# Side-chain swaps in a minibinder against a Rhizobiaceae DUF982 protein

A surface that mixes greasy and charged groups poses an awkward problem: a binder must cover the nonpolar patches without stranding a charge away from water. This site on a DUF982 domain-containing protein from Rhizobiaceae was such a surface, with leucine, alanine and phenylalanine lying among lysine, arginine and aspartate.

Target sequence: MAPLFFDRAAYVRRTSSIEEIACLEEVFDFLDEWPEERRDLAYDTLHAACRKAANGSFPLEAIRRNFELFAKRAGLLVEIESVPRFGPRDRNRTVGN

Starting design, an 82-residue helical minibinder: SDEELARRIIEYLERLLRELRRLVREYRRAGGGRRGEELAERVEDVAEELFMYAYTPRYLSTDPELWRRAAELVREAERAVA

Folding the sequences together gives this model.
Amino acid sequence: MAPLFFDRAAYVRRTSSIEEIACLEEVFDFLDEWPEERRDLAYDTLHAACRKAANGSFPLEAIRRNFELFAKRAGLLVEIESVPRFGPRDRNRTVGN
Amino acid sequence: SDEELARRIIEYLERLLRELRRLVREYRRAGGGRRGEELAERVEDVAEELFMYAYTPRYLSTDPELWRRAAELVREAERAVA
């Protein structure tokens, strides 16, 4: 199956809309559109992680979290649901939290 | 190459940790107010970036030294913001 769906979608701001990013393929599409002049270490890191996830070598939920942090750093992340400032104390149980 | 990217990531994590420690010290000295809030936001931003980068090197490199350094940097960052 080409799409590898996340347990929870990420949401990003586009020019006039909010876009849902729900699977690995959609993260690749987002990165393909990213301006070349802004392809820094953060871009390279996320893109490489996506390649590993496509081969089953990198945890998929870690991709969602890394994408959200990438988008947040770029000022594009939309936080549609409440995110606790101090969520579950057991961070090891929640990849990408 | 993936190995080179992993090394670049470790080097960046070391710089992020130094900046994080500096910002936390400034935050604690500020004692609140507008400057304190600005520093807290910067601390959170740097910490989030550090944790984003720190997760990846073990999937790019087979070098146990890099893995050990990444894990150490995460623990130091957690300690710095505790």
């Amino acid at each position: 199956m080409a799409p590898l769906f996340f347990d929870r979608a990420a949401y990003v701001r586009r020019t006039s809309s909010i876009e849902e990013i729900a699977c690995l393929e959609e993260v690749f599409d987002f990165l393909d559109e990213w301006p070349e002049e802004r392809r820094d270490l953060a871009y390279d890191t996320l893109h490489a992680a996506c390649r590993k996830a496509a081969n089953g070598s990198f945890p998929l939920e870690a991709i969602r979290r890394n994408f959200e942090l990438f988008a947040k750093r770029a000022g594009l992340l939309v936080e549609i649901e409440s995110v606790p400032r101090f969520g579950p104390r057991d961070r090891n149980r929640t990849v990408g939290n | 190459s993936d190995e080179e990217l992993a090394r670049r990531i470790i080097e960046y994590l070391e710089r992020l940790l130094r900046e994080l420690r500096r910002l936390v010290r400034e935050y604690r000295r500020a004692g609140g107010g507008r400057r304190g809030e600005e520093l807290a936001e910067r601390v959170e931003d740097v910490a989030e970036e550090l944790f984003m980068y720190a997760y990846t090197p073990r999937y790019l490199s087979t070098d146990p030294e890099l893995w050990r350094r990444a894990a150490e940097l995460v623990r130091e960052a957690e300690r710095a913001v505790a």

All structures and binding outcomes described here were computed rather than measured.

In the starting model, the binder's first helix laid L5, R8, I9 and Y12 against target L41, D44 and T45. Its second helix supplied M52, Y53, T56 and Y59 for packing, while its E48 and E49 formed salt bridges with target K72 and R73. Each variant carried one swap in the binder and was compared with the incumbent, the best design up to that point.

## L60→V

The swap L60→V, in the second helix, came out behind the starting design in the prediction. Leucine only grazed target A48 and K52, as did valine, while binder M52 lost its packing against target A42. Valine is shorter and branches close to the backbone, which suits a helix less well. That may have mattered, since the local contacts explained little.

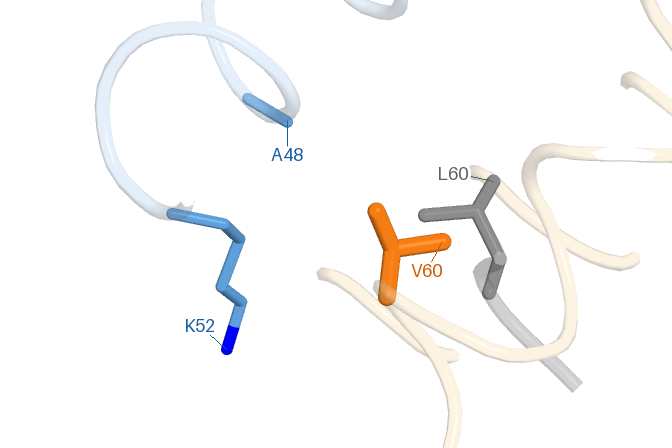
Binder L60→V beside target A48 and K52, with the old side chain gray, the new one orange and target residues blue. In every panel, a dashed line is a polar contact in that particular model; some don't hold up in repeat predictions, and the text doesn't count them.

## Y59→F

Y59→F, also in the second helix, finished level in the prediction, so the starting design stayed. Either ring rested against target loop residues S57, F58 and P59, although binder M52 again lost contact with target A42. The tyrosine hydroxyl appeared to add little.

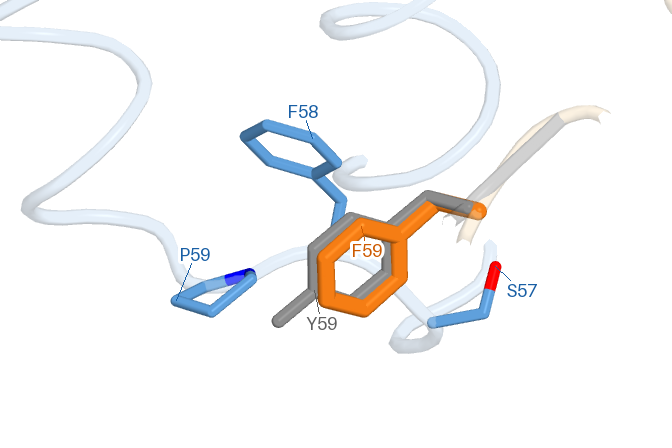
Binder Y59→F with target S57, F58 and P59.

## E48→D

With E48→D, the variant came out ahead in the prediction and became the incumbent. On the second helix, glutamate had packed against target L69 and formed a salt bridge with target K72. Aspartate, one methylene shorter, kept these contacts and also packed against K72.

Nearby, binder E44 gained a salt bridge to target K72 and binder M52 reached target R73, while binder R8 lost its bridge to target D44. The shorter side chain may have let the helix settle more snugly against this basic patch.

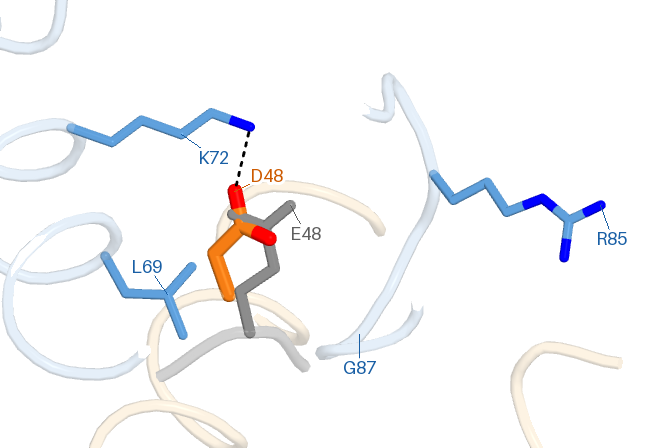
Binder E48→D among target L69, K72, R85 and G87.

## T56→D

T56→D fell far behind the incumbent in the prediction. Threonine, on the second helix, had nestled against target T45 and F58. The aspartate variant could not be placed reliably on the target, so its contacts were unknown. A likely difficulty was the cost of stripping water from a carboxylate beside a nonpolar ring.

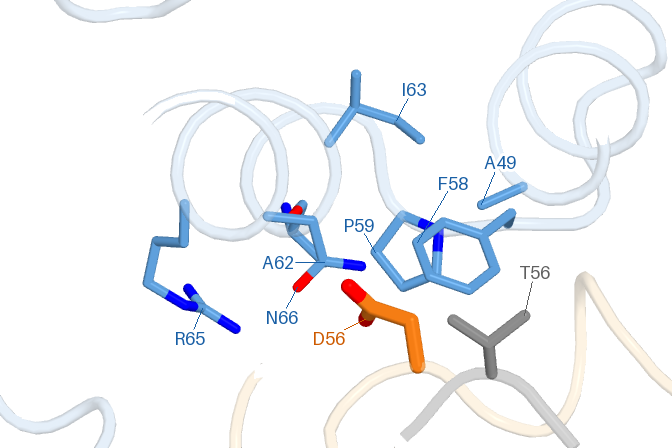
Binder T56→D, laid onto the earlier design's pose, with target residues including A49, F58, A62 and N66.

## Y53→L

The prediction put Y53→L behind. This second-helix tyrosine had packed against target L41, A42 and T45 and hydrogen-bonded to the backbone of A42, whereas leucine retained only T45. The binder shifted, bringing its Y55 onto target F58 and A62 but taking its M52 off target A42 and R73. Leucine probably lacked both the reach and the polar tip for this spot, though the swap could not separate those effects.

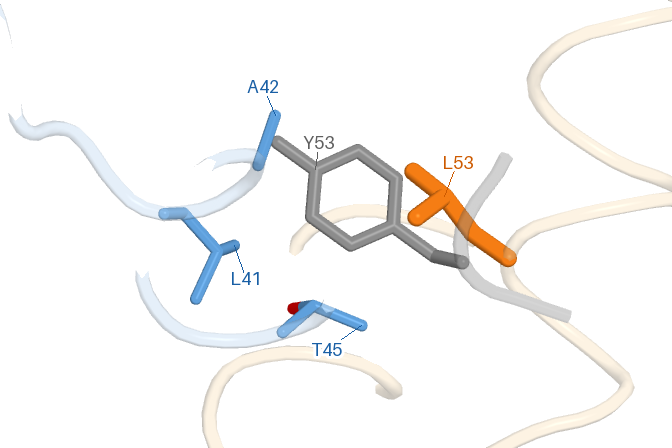
Binder Y53→L next to target L41, A42 and T45.

## T56→F

The variant carrying T56→F came out behind in the prediction. Phenylalanine kept threonine's contacts with target T45 and F58 and added target A49 and N66. Binder Y55 also gained packing, and binder R8 regained target D44.

However, binder E44 and D48 lost their salt bridges to target K72, and D48 left target L69. Making room for the ring may have disturbed the fit farther along the helix, so extra local contact was a poor guide to the outcome.

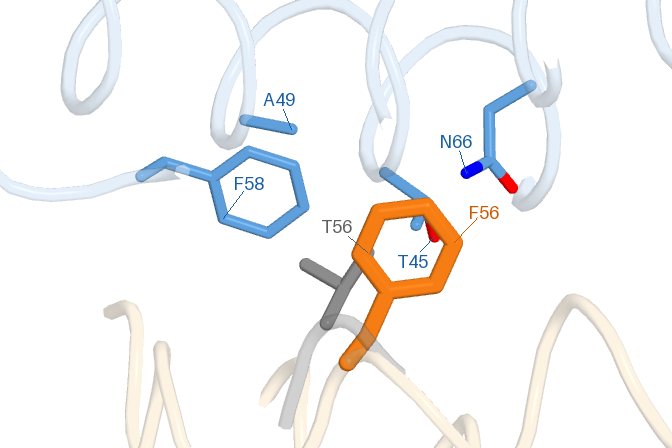
Binder T56→F amid target T45, A49, F58 and N66.

## L60→W

L60→W landed far behind in the prediction. In the incumbent, leucine lay against target K52. Tryptophan met target F58 instead, the binder moved, and its M52 lost target R73. Taken with the valine result, this suggested a position suited to leucine's size and shape, where a bulky indole could not fit without rearranging the complex.

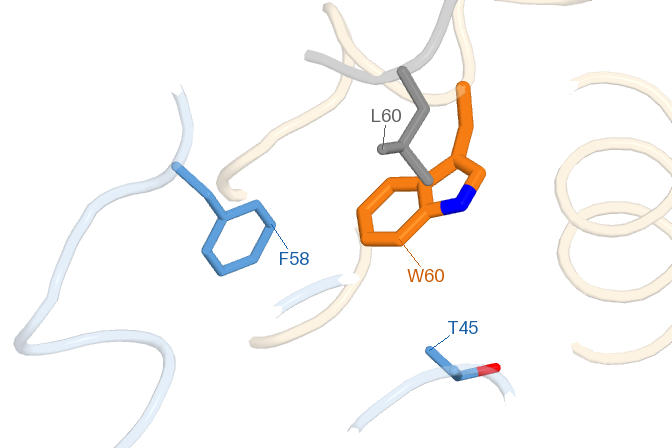
Binder L60→W near target T45 and F58, with the old binder laid onto the new pose.

## E49→Y

In the prediction, the second-helix swap E49→Y came out far behind. Glutamate had both packed against target R73 and paired with its charge. Tyrosine still packed there and hydrogen-bonded to the arginine's backbone, but could offer no salt bridge.

Binder E44 also lost target K72, and binder M52 lost target A42 and R73, although binder R8 recovered target D44. A neutral hydrogen bond was apparently a poor substitute for an acid facing this positive patch, and the ring's bulk may have added to the cost.

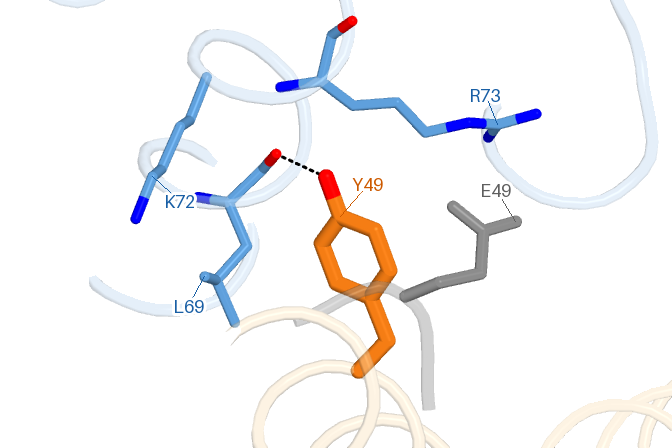
Binder E49→Y with target L69, K72 and R73.

## Y12→E

Y12→E, in the first helix, came out ahead in the prediction and joined D48 in the incumbent. Tyrosine and glutamate both packed against target L41, as a charged side chain can do through its methylene groups. The salt bridge from binder R8 to target D44 returned. This variant alone could not show whether adding the acid or removing the ring mattered more.

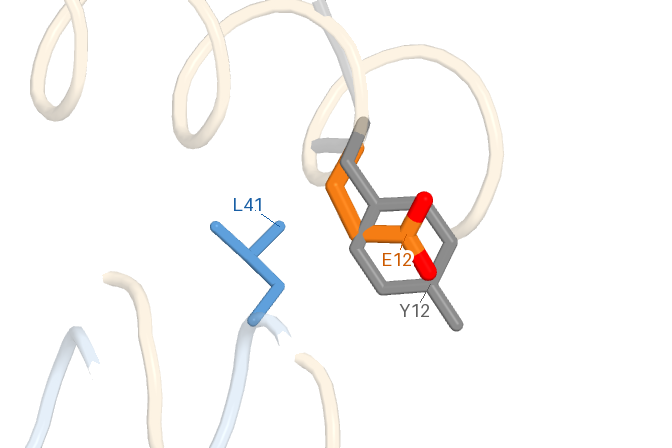
Binder Y12→E beside target L41.

## D48→S

D48→S drew level in the prediction, and aspartate was retained. Serine gave up the packing against target L69 but still touched target K72, with a hydrogen bond in place of the salt bridge. A negative charge thus seemed dispensable here. Because aspartate had beaten glutamate and serine matched aspartate, a short polar side chain was the likelier preference.

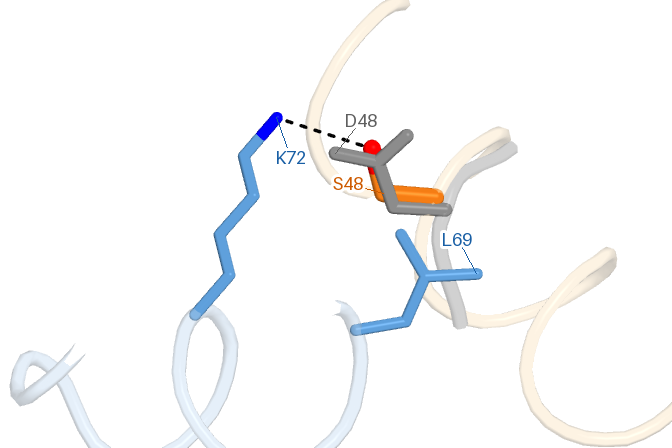
Binder D48→S near target L69 and K72.

## E12→V

The prediction placed E12→V about even with the incumbent, which kept its glutamate. Valine preserved the packing against target L41. Elsewhere, binder R8 and E49 lost their salt bridges to target D44 and R73, and binder T56 lost target F58. The contacts did not explain why these losses cost so little, a reason for caution in crediting any single salt bridge.

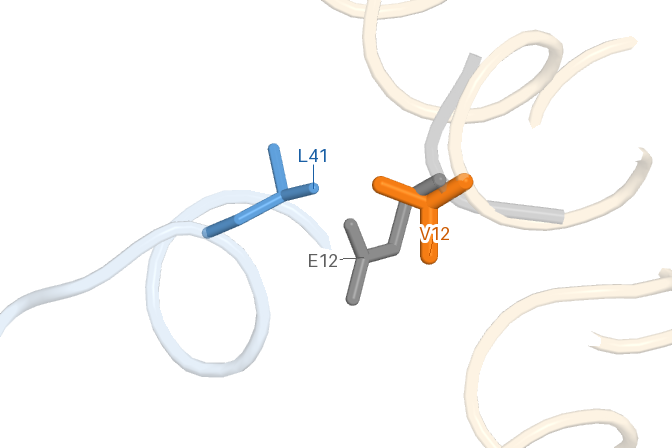
Binder E12→V next to target L41.

## I9→T

On the first helix, I9→T came out behind in the prediction. Isoleucine had packed against target T45, whereas threonine only brushed target L41 and T45. Binder R8, M52 and T56 also lost their respective contacts with target D44, R73 and F58. The smaller, more polar side chain probably gave this helix less support against the target.

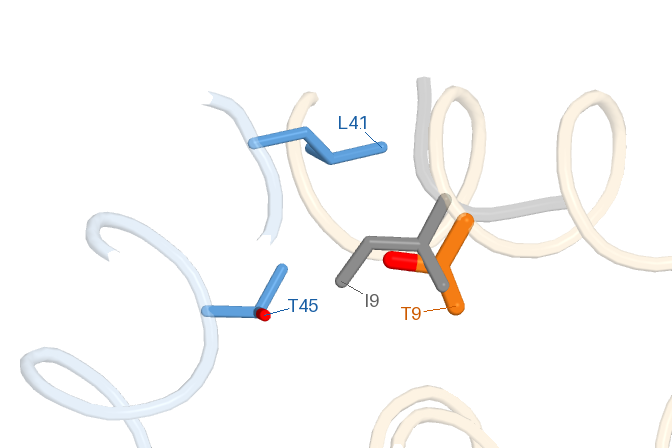
Binder I9→T with target L41 and T45.

## E65→R

Reversing a charge with E65→R left the prediction essentially unchanged, and the swap was not kept. Neither side chain at this third-helix position made lasting contact with the target, so its charge presumably had little bearing on the interface.

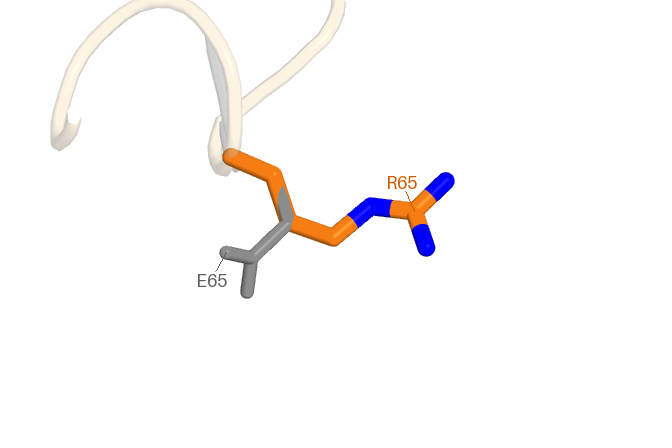
Binder E65→R, with the old binder laid onto the new pose and no target residue close enough to draw.

## T56→M

T56→M finished behind the incumbent in the prediction. Methionine added target A49 to threonine's partners, target T45 and F58, while binder M52 traded target A42 for N66. As with phenylalanine, binder E44 and D48 lost their salt bridges to target K72. Even a flexible side chain seemed too large here, and all the swaps at this position were consistent with a need for something small and uncharged.

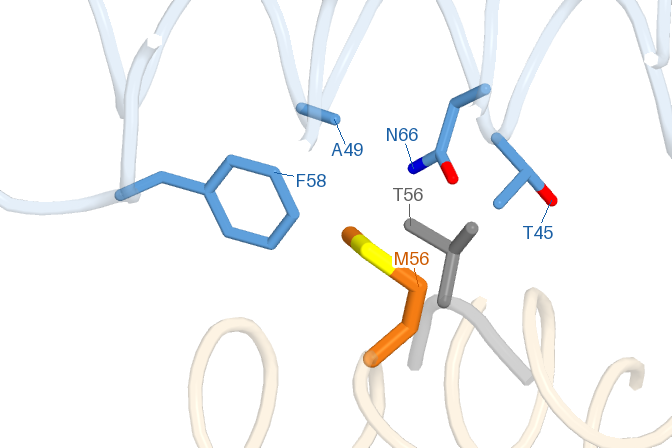
Binder T56→M among target T45, A49, F58 and N66.

## E12→R

E12→R came out on a par with the incumbent in the prediction, so glutamate stayed. Arginine likewise packed against target L41, though binder Y53 lost its hydrogen bond to the backbone of target A42. Acidic, nonpolar and basic residues had now fared alike, suggesting that the earlier gain owed more to removing tyrosine than to adding negative charge.

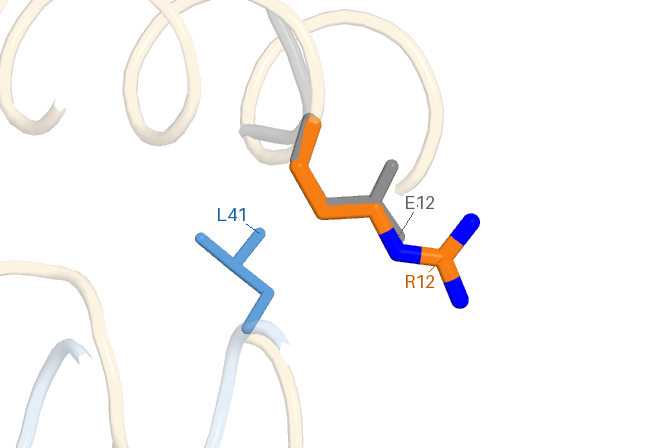
Binder E12→R beside target L41, with the old binder laid onto the new pose.

## Y59→F with D48 and E12

Repeated in the design carrying D48 and E12, Y59→F again ran level in the prediction and was not adopted. Phenylalanine lost tyrosine's contact with target S57 but held target F58 and P59. Agreement across both backgrounds strengthened the inference that the ring did the useful work.

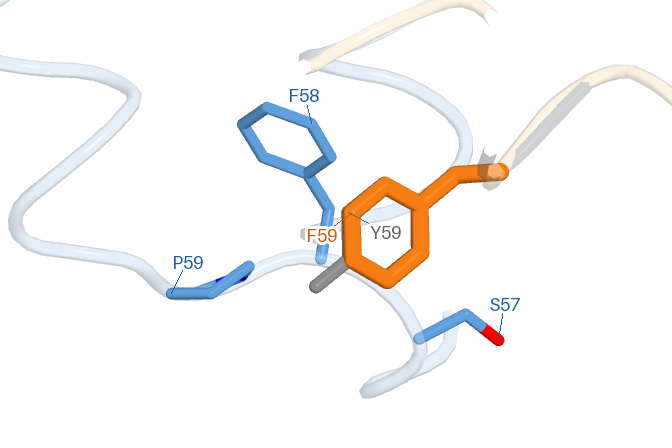
Binder Y59→F alongside target S57, F58 and P59.

## P57→L

The second-helix swap P57→L moved ahead in the prediction and was carried forward. Neither residue touched the target steadily, but the binder shifted. Its Y55 gained target F58, its M52 exchanged target A42 for N66, and its D45 took over the pairing with target K72 from binder E44 and D48.

Proline lacks the backbone amide hydrogen used in helical hydrogen bonding. Replacing it may have relaxed the helix and changed how neighboring side chains met the target.

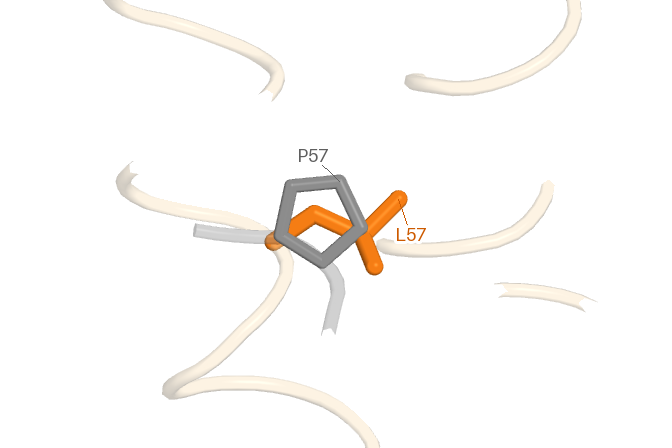
Binder P57→L, with the old binder laid onto the new pose and no target residue near enough to show.

## E41→I

With E41→I, the variant stayed level in the prediction, and the incumbent stood. Neither glutamate nor isoleucine at this second-helix position engaged the target consistently, so the added nonpolar surface apparently found nothing useful to cover.

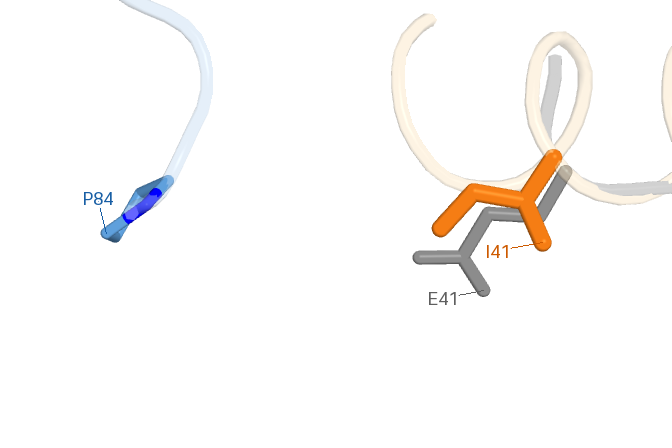
Binder E41→I with target P84.

## The design with E48→D, Y12→E and P57→L

The best design overall combined these three swaps. It came out far ahead of the start in the prediction, with a confidently modelled interface.

Final sequence: SDEELARRIIEELERLLRELRRLVREYRRAGGGRRGEELAERVEDVADELFMYAYTLRYLSTDPELWRRAAELVREAERAVA

Its model also engaged a further target loop. Binder V24, Y27, A40, V43 and V81 gathered around target F86, binder E44 hydrogen-bonded to the backbone of target R85 and F86, and binder D48 paired with target R85. No variant tied these contacts to a particular swap.

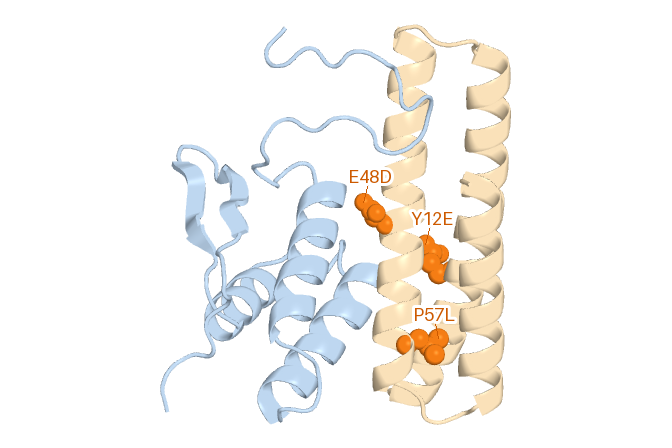
The whole final complex, with the target pale blue, the binder pale orange and side chains that differ from the start as orange spheres.

## What this target wanted from a binder

The predictions favored an interface carried mainly by the binder's second helix. It did best with tyrosine at 53 reaching target L41, A42 and T45, a small neutral threonine at 56 against target T45 and F58, and leucine at 60 beside target K52. Either aromatic ring tried at 59 served against target F58 and P59. Binder M52 covered target N66 and L69, though it was never swapped.

Toward the target's basic residues, the predictions favored glutamate at binder position 49 and a short polar residue at 48. On the first helix they preferred isoleucine to threonine at 9, although its contact was absent from the final model, and accepted glutamate, valine or arginine at 12. Away from direct contact, leucine was preferred to proline at 57. The binder choices to avoid, on these predictions, were an acid or extra bulk at 56, leucine at 53, valine or tryptophan at 60, and tyrosine at 12 or 49.